Q: The target is a bacterial response regulator: MIKRILVIDDDEAIRKVFLLALEGTSFQVDTVSSGEKGIEMVQEQSYDLIYIDLKMPGMNGVDTLKKIRKINPDIPVYIITAYYGEFADQLTKAQADGLNFELMMKPLTMDQIVCLTRGILEGSTLY

The starting binder is a nanobody: QVQLQESGGGLVQAGGSLRLSCAASGGTDSILVMAWFRQAPGKAREFAAGISRLDDSTDYEDSVKGRFTISRDNAKNTMYLQMNSLKPEDTAVYYCAARNIWSSKFVTRPSAYQYWGKGTQVTVSS

The two are predicted to dock like this:
Amino acid sequence: MIKRILVIDDDEAIRKVFLLALEGTSFQVDTVSSGEKGIEMVQEQSYDLIYIDLKMPGMNGVDTLKKIRKINPDIPVYIITAYYGEFADQLTKAQADGLNFELMMKPLTMDQIVCLTRGILEGSTLY
Amino acid sequence: QVQLQESGGGLVQAGGSLRLSCAASGGTDSILVMAWFRQAPGKAREFAAGISRLDDSTDYEDSVKGRFTISRDNAKNTMYLQMNSLKPEDTAVYYCAARNIWSSKFVTRPSAYQYWGKGTQVTVSS
Repeated sequence: MIKRILVIDDDEAIRKVFLLALEGTSFQVDTVSSGEKGIEMVQEQSYDLIYIDLKMPGMNGVDTLKKIRKINPDIPVYIITAYYGEFADQLTKAQADGLNFELMMKPLTMDQIVCLTRGILEGSTLY
Repeated sequence: QVQLQESGGGLVQAGGSLRLSCAASGGTDSILVMAWFRQAPGKAREFAAGISRLDDSTDYEDSVKGRFTISRDNAKNTMYLQMNSLKPEDTAVYYCAARNIWSSKFVTRPSAYQYWGKGTQVTVSS
């Protein structure tokens, strides 16, 4: 079974880093530049893992995740950010309200992306 | 680059207390979880306690619950481990560790932590 990954980030450089990091794997990677487009993709296809940037124009990553959870409550989601402090209150409230996510701080290395993604999708924490 | 420095280790009699500190510097905005690991002579490095930046949630290894308290001071980028009712079995090198990934369940595997201190020796005598 081919595992499918969605990356939602308005920064083209970040989308390219995910594509490059994962190109040597068997995973299929889709990238989109907005939360709204990410929601459309989840409505149209099944994903095994979603990465969502927190700070995006329009719909931010928390709001995007809330809508995705109405479609699929169980897909593993990592919220990614360089700006924890700006969103700390929103993230804390979301976690307290039971929104299911994990959080990763930028900067990201290609090795971190590969190790994290394989660990989640291949069921091992040894990476 | 994140750097972690432990302090507060030493020699203490059984039943005594010690307070360990771990100061973080360099790129600390990326740290979401800090933890204490310990390594007793001849044993593997084991998770002792962890604390999350997100909600100050904590987790403890069963043998230290009720005796150890982990805390942090955001203003100083410093984590603490208050160790009370110390036993000879608590003798170990204590390591500060940190990672840039937060999960609702604490990860206790050493390989999941990106940043490590050099360790501080705690010796509990009978």

How does it sit on the target?

A: With residues numbered sequentially, not by an antibody scheme, CDR3 lies along a target strand. Binder Asn100 and Trp102 pair backbones with target Met105 and Leu103, while binder Ile101 rests against target Tyr78, Met104 and Leu116. Leu32 in CDR1 and Arg53 and Leu54 in CDR2 gather around the target's Tyr84. All structures and binding outcomes here are predicted rather than measured.

Q: Would swapping the binder's serine 103 to arginine improve it?

A: No, the prediction is a lateral change. Serine already hydrogen-bonds to target Glu102. Arginine forms a salt bridge there and bonds to target Tyr78 and the Tyr127 backbone, but immobilizing a long side chain may offset that. The parent stays.

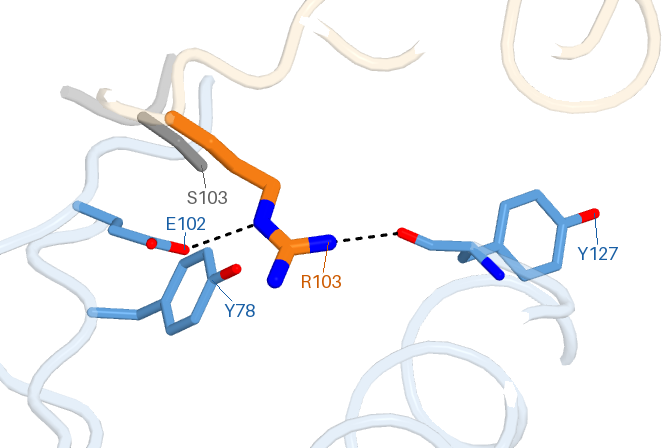
Serine 103 to arginine near target Tyr78, Glu102 and Tyr127, with the old side chain gray, the new orange and target residues blue. Here and below, any dashes link polar atoms that lie close in one sampled model; a bond that most other predictions lack is treated as absent in the text.

Q: What would you expect from arginine 53 to leucine?

A: Expect weaker binding. Arginine lies against target Tyr84 and makes a backbone hydrogen bond to it. The leucine design has no reliable placement, so the cause is unclear.

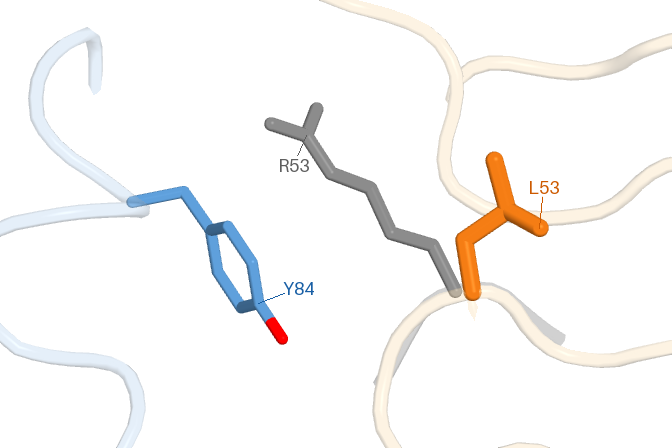
Arginine 53 to leucine beside target Tyr84.

Q: True or false: aspartate 55 to asparagine, tryptophan 102 to glutamine and serine 103 to threonine together cost binding.

A: True, predicted binding falls. In the parent, Trp102 covers target Gln95 and Phe101 through Leu103, Ser103 bonds to target Glu102, and Asp55 grazes target Gln95. The new arrangement is uncertain, and no single swap can be blamed.

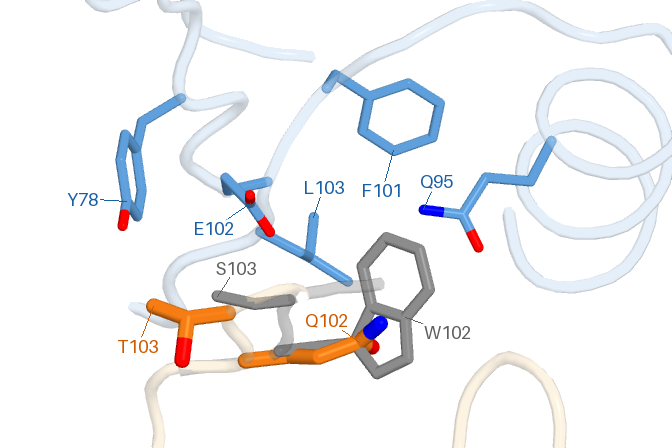
Tryptophan 102 to glutamine and serine 103 to threonine near target Gln95, Phe101, Glu102 and Leu103.

Q: Would serine 30 to isoleucine be an improvement?

A: No, it is predicted to bind about as well, and serine stays. A glancing contact with target Met105 and Lys106 becomes packing against Met105. Binder Asp55 and Arg109 also gain contacts, with no evident benefit.

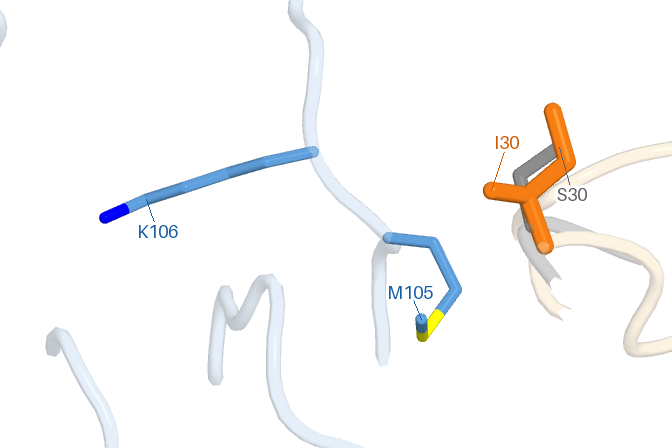
Serine 30 to isoleucine beside target Met105 and Lys106.

Q: What should follow from leucine 32 to alanine?

A: Expect much weaker binding. Leucine nestles among target Tyr84, Leu103 and Met105. With alanine the binder finds no convincing position, probably because a methyl group leaves that hydrophobic patch unfilled.

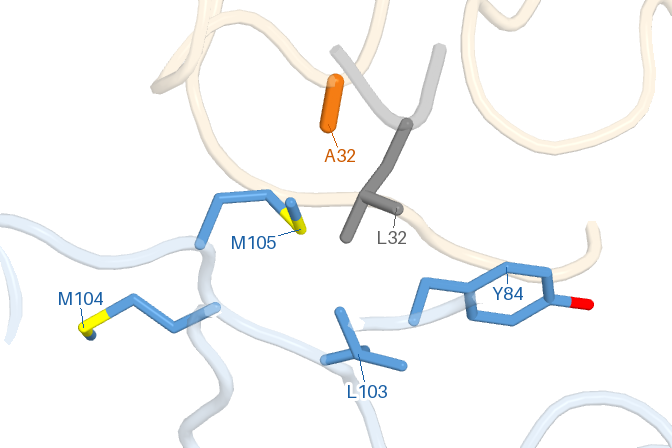
Leucine 32 to alanine among target Tyr84, Leu103, Met104 and Met105.

Q: True or false: aspartate 29 to glutamine, asparagine 100 to valine and serine 104 to asparagine cost binding.

A: False; this design gains predicted binding and becomes the parent. Asn104 bonds to the target's Phe101 backbone, where serine had no lasting contact. Val100 gives up hydrogen bonds to target Met105 and Gln112, and position 29 still only brushes Met105. Binder Ile101 adds packing against target Glu102 and Tyr127, and binder Arg109 bonds to the target's Thr125 backbone, while binder Arg53 slips off target Tyr84. The credit cannot be divided among the swaps.

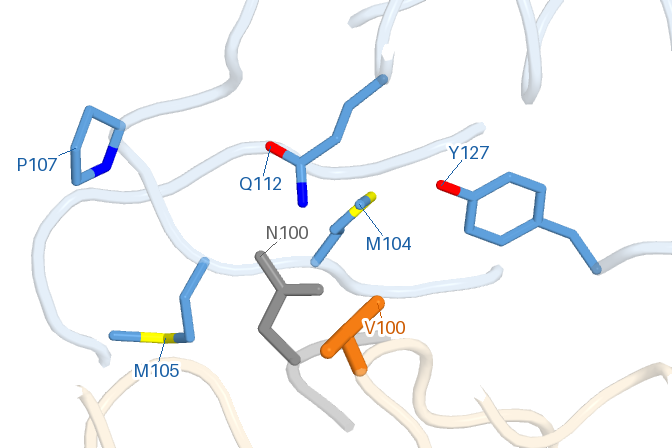
Asparagine 100 to valine near target Met104, Met105, Gln112 and Tyr127.

Q: Would serine 111 to tyrosine, alanine 112 to tyrosine and glutamine 114 to isoleucine improve on that parent?

A: No, a large predicted setback, with no dependable fit. Ser111 bonds to the target's Thr125 backbone, Ala112 skims the target's tail, and Gln114 leans on target Tyr127. Bulkier replacements may crowd this region.

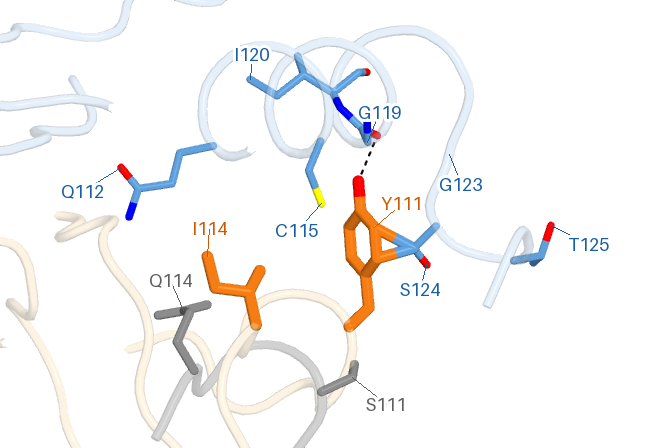
Serine 111 to tyrosine and glutamine 114 to isoleucine, with target residues including Gly123, Ser124 and Thr125.

Q: What would you expect from glutamine 114 to aspartate alone?

A: Expect far weaker binding. Glutamine packs against target Tyr127, whereas the aspartate design cannot be placed with confidence. A shorter, negative side chain may be a poor partner for that aromatic residue at the chain's end.

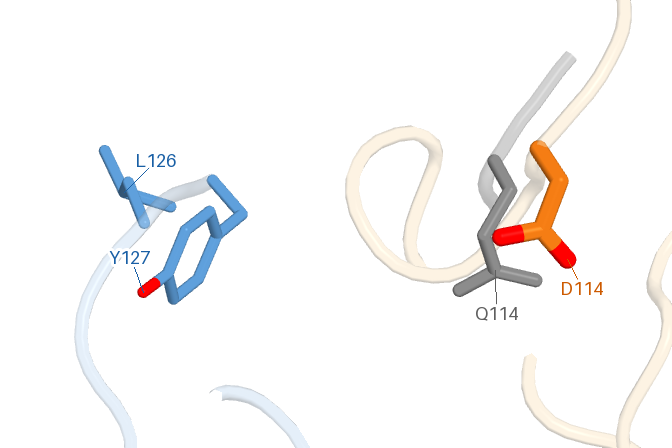
Glutamine 114 to aspartate beside target Leu126 and Tyr127.

Q: True or false: leucine 54 to tyrosine costs binding.

A: True, and the predicted loss is large. Leucine sits against target Tyr84, while tyrosine yields no trustworthy complex. Its ring may be too big for the space beside the target's helix.

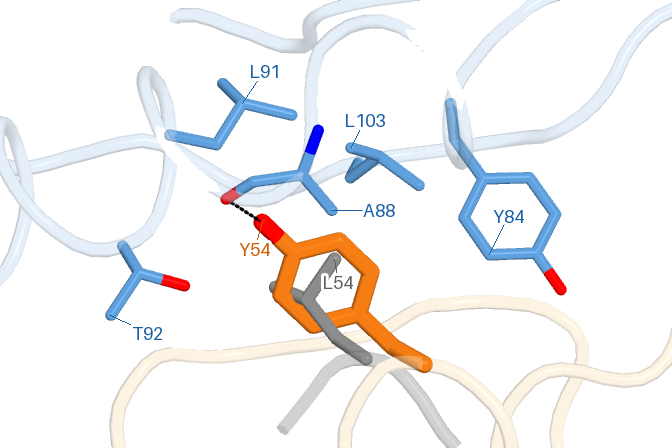
Leucine 54 to tyrosine near target Tyr84, Ala88, Leu91 and Thr92.

Q: Would arginine 53 to tyrosine improve the parent?

A: Yes, a predicted improvement, and it carries forward. Arginine only grazes target Tyr84 in this parent; tyrosine makes a backbone hydrogen bond to it, and binder Ser111 gains packing against target Thr125. The ring may help by settling the loop's shape.

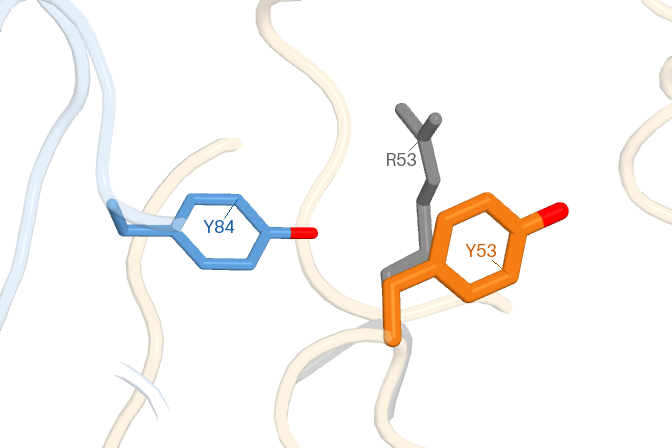
Arginine 53 to tyrosine beside target Tyr84.

Q: What do you expect of leucine 32 to tryptophan?

A: Expect much weaker binding. Both residues contact target Tyr84, Leu103 and Met105, so the local contacts don't explain it. The larger ring may shift the binder: its Leu54 gains packing with target Gln95, its Asn104 loses that packing, and its Ile101 leaves target Glu102.

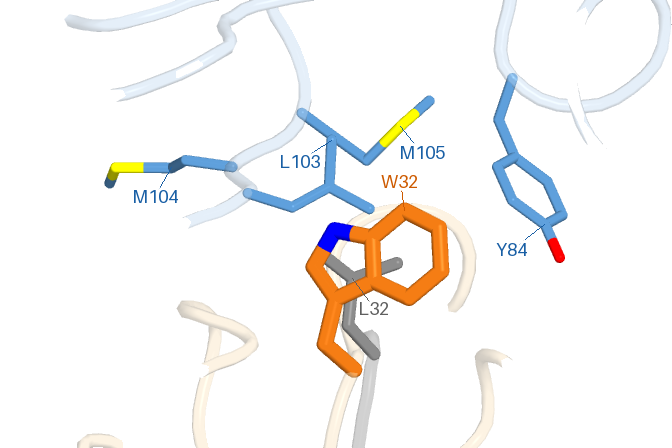
Leucine 32 to tryptophan among target Tyr84, Leu103, Met104 and Met105.

Q: True or false: tyrosine 53 to serine costs binding.

A: True, modelled binding drops sharply. The backbone bond to target Tyr84 disappears, and binder Leu32 and Ser111 lose their packing against target Tyr84 and Thr125, respectively. This suggests that tyrosine supports the interface beyond its own contact.

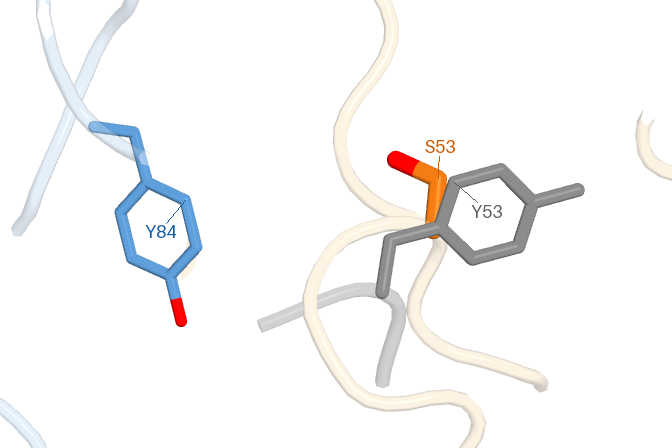
Tyrosine 53 to serine beside target Tyr84.

Q: Would tryptophan 102 to phenylalanine, serine 103 to glycine and alanine 112 to glutamate make a better design?

A: No, a major predicted setback, with no clear binding position. Trp102 and Ser103 hold the target strand, and Ala112 lies near the target's tail. Glycine cannot make serine's side-chain bond to target Glu102 and may loosen the loop, but any of the swaps could be responsible.

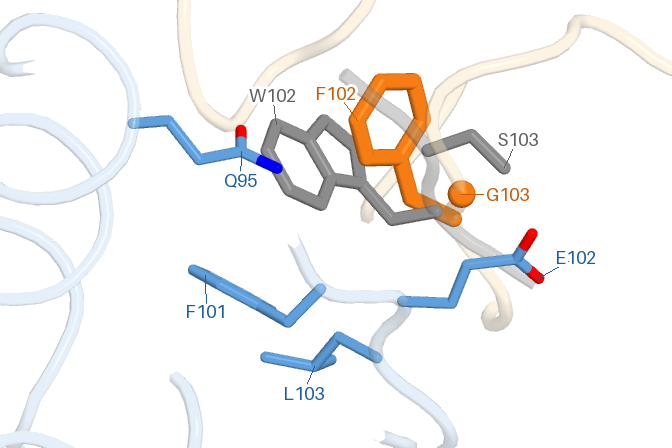
Tryptophan 102 to phenylalanine and serine 103 to glycine near target Gln95, Phe101, Glu102 and Leu103.

Q: What would you expect from tryptophan 102 to leucine?

A: Expect stronger binding; this becomes the parent. Leucine gives up the ring's contacts with target Gln95 and Phe101 but keeps both backbone pairing and packing with target Leu103. Binder Ser103 gains a backbone hydrogen bond to target Gln95, perhaps because the smaller neighbor allows a closer approach.

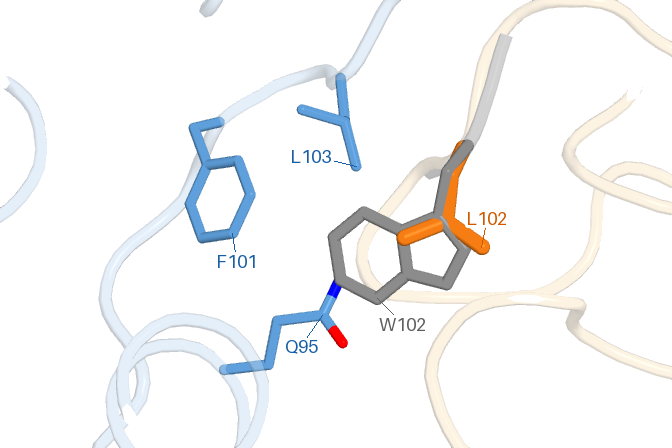
Tryptophan 102 to leucine near target Gln95, Phe101 and Leu103.

Q: True or false: leucine 54 to methionine costs binding.

A: True, predicted binding is lost. Leucine now touches target Tyr84, Ala88 and Leu91. Methionine misses Ala88, and binder Asp55 comes off target Thr92. Leucine's branched shape seems to suit this helix face better.

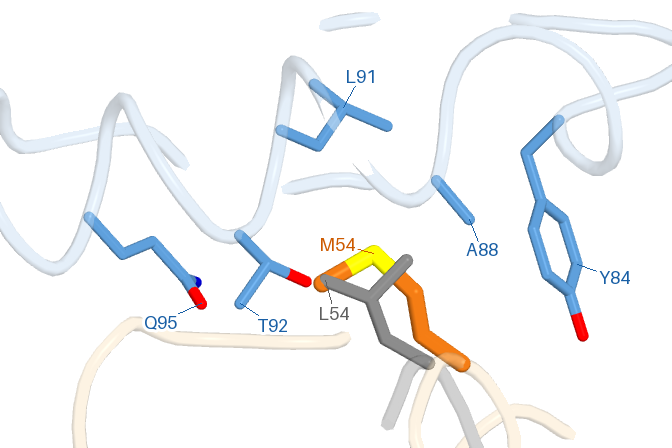
Leucine 54 to methionine near target Tyr84, Ala88, Leu91 and Thr92.

Q: Would serine 30 to valine improve the parent?

A: No, it is a large predicted setback. Serine only brushes target Met105, yet the valine design has no reliable placement. The contacts don't explain this, particularly as isoleucine is tolerated in the starting design.

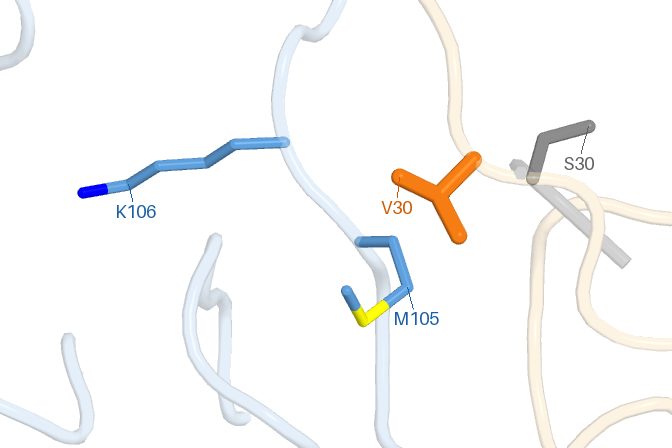
Serine 30 to valine beside target Met105 and Lys106.

Q: Which design comes out best overall?

A: The one carrying Gln29, Tyr53, Val100, Leu102 and Asn104. Its interface is confidently modelled, and it is predicted to bind far better than the start: QVQLQESGGGLVQAGGSLRLSCAASGGTQSILVMAWFRQAPGKAREFAAGISYLDDSTDYEDSVKGRFTISRDNAKNTMYLQMNSLKPEDTAVYYCAARVILSNKFVTRPSAYQYWGKGTQVTVSS

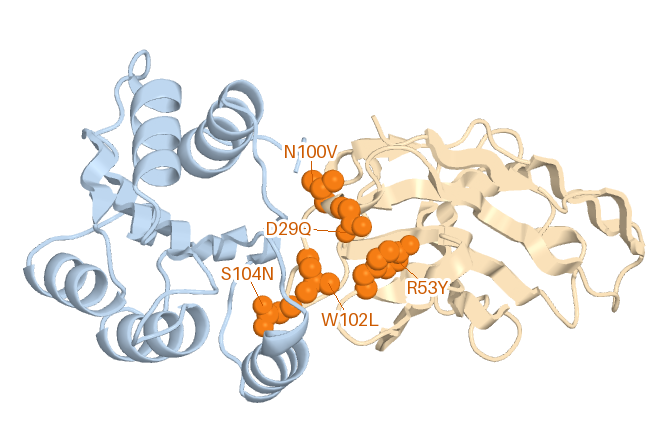
The final complex, with the target pale blue, the binder pale orange and side chains that differ from the start as orange spheres.

Q: What does this target want from a binder?

A: The predictions favor a CDR3 that pairs backbones with target Leu103. Leucine does this well at binder position 102, flanked by hydrophobic Ile101 and by Ser103 bonding to target Glu102. Polar residues extend the grip: binder Asn104 reaches the target backbone at Leu99 and Phe101, while binder Arg99, Arg109, Ser111 and Gln114 hold the target's tail at Thr125 and Tyr127.

Around target Tyr84, they favor leucines at binder positions 32 and 54 and tyrosine at 53. They argue against alanine or tryptophan at 32, tyrosine or methionine at 54, leucine or serine at 53, aspartate at 114 and valine at 30. On this surface, a side chain of fitting size and shape appears to matter more than extra contacts.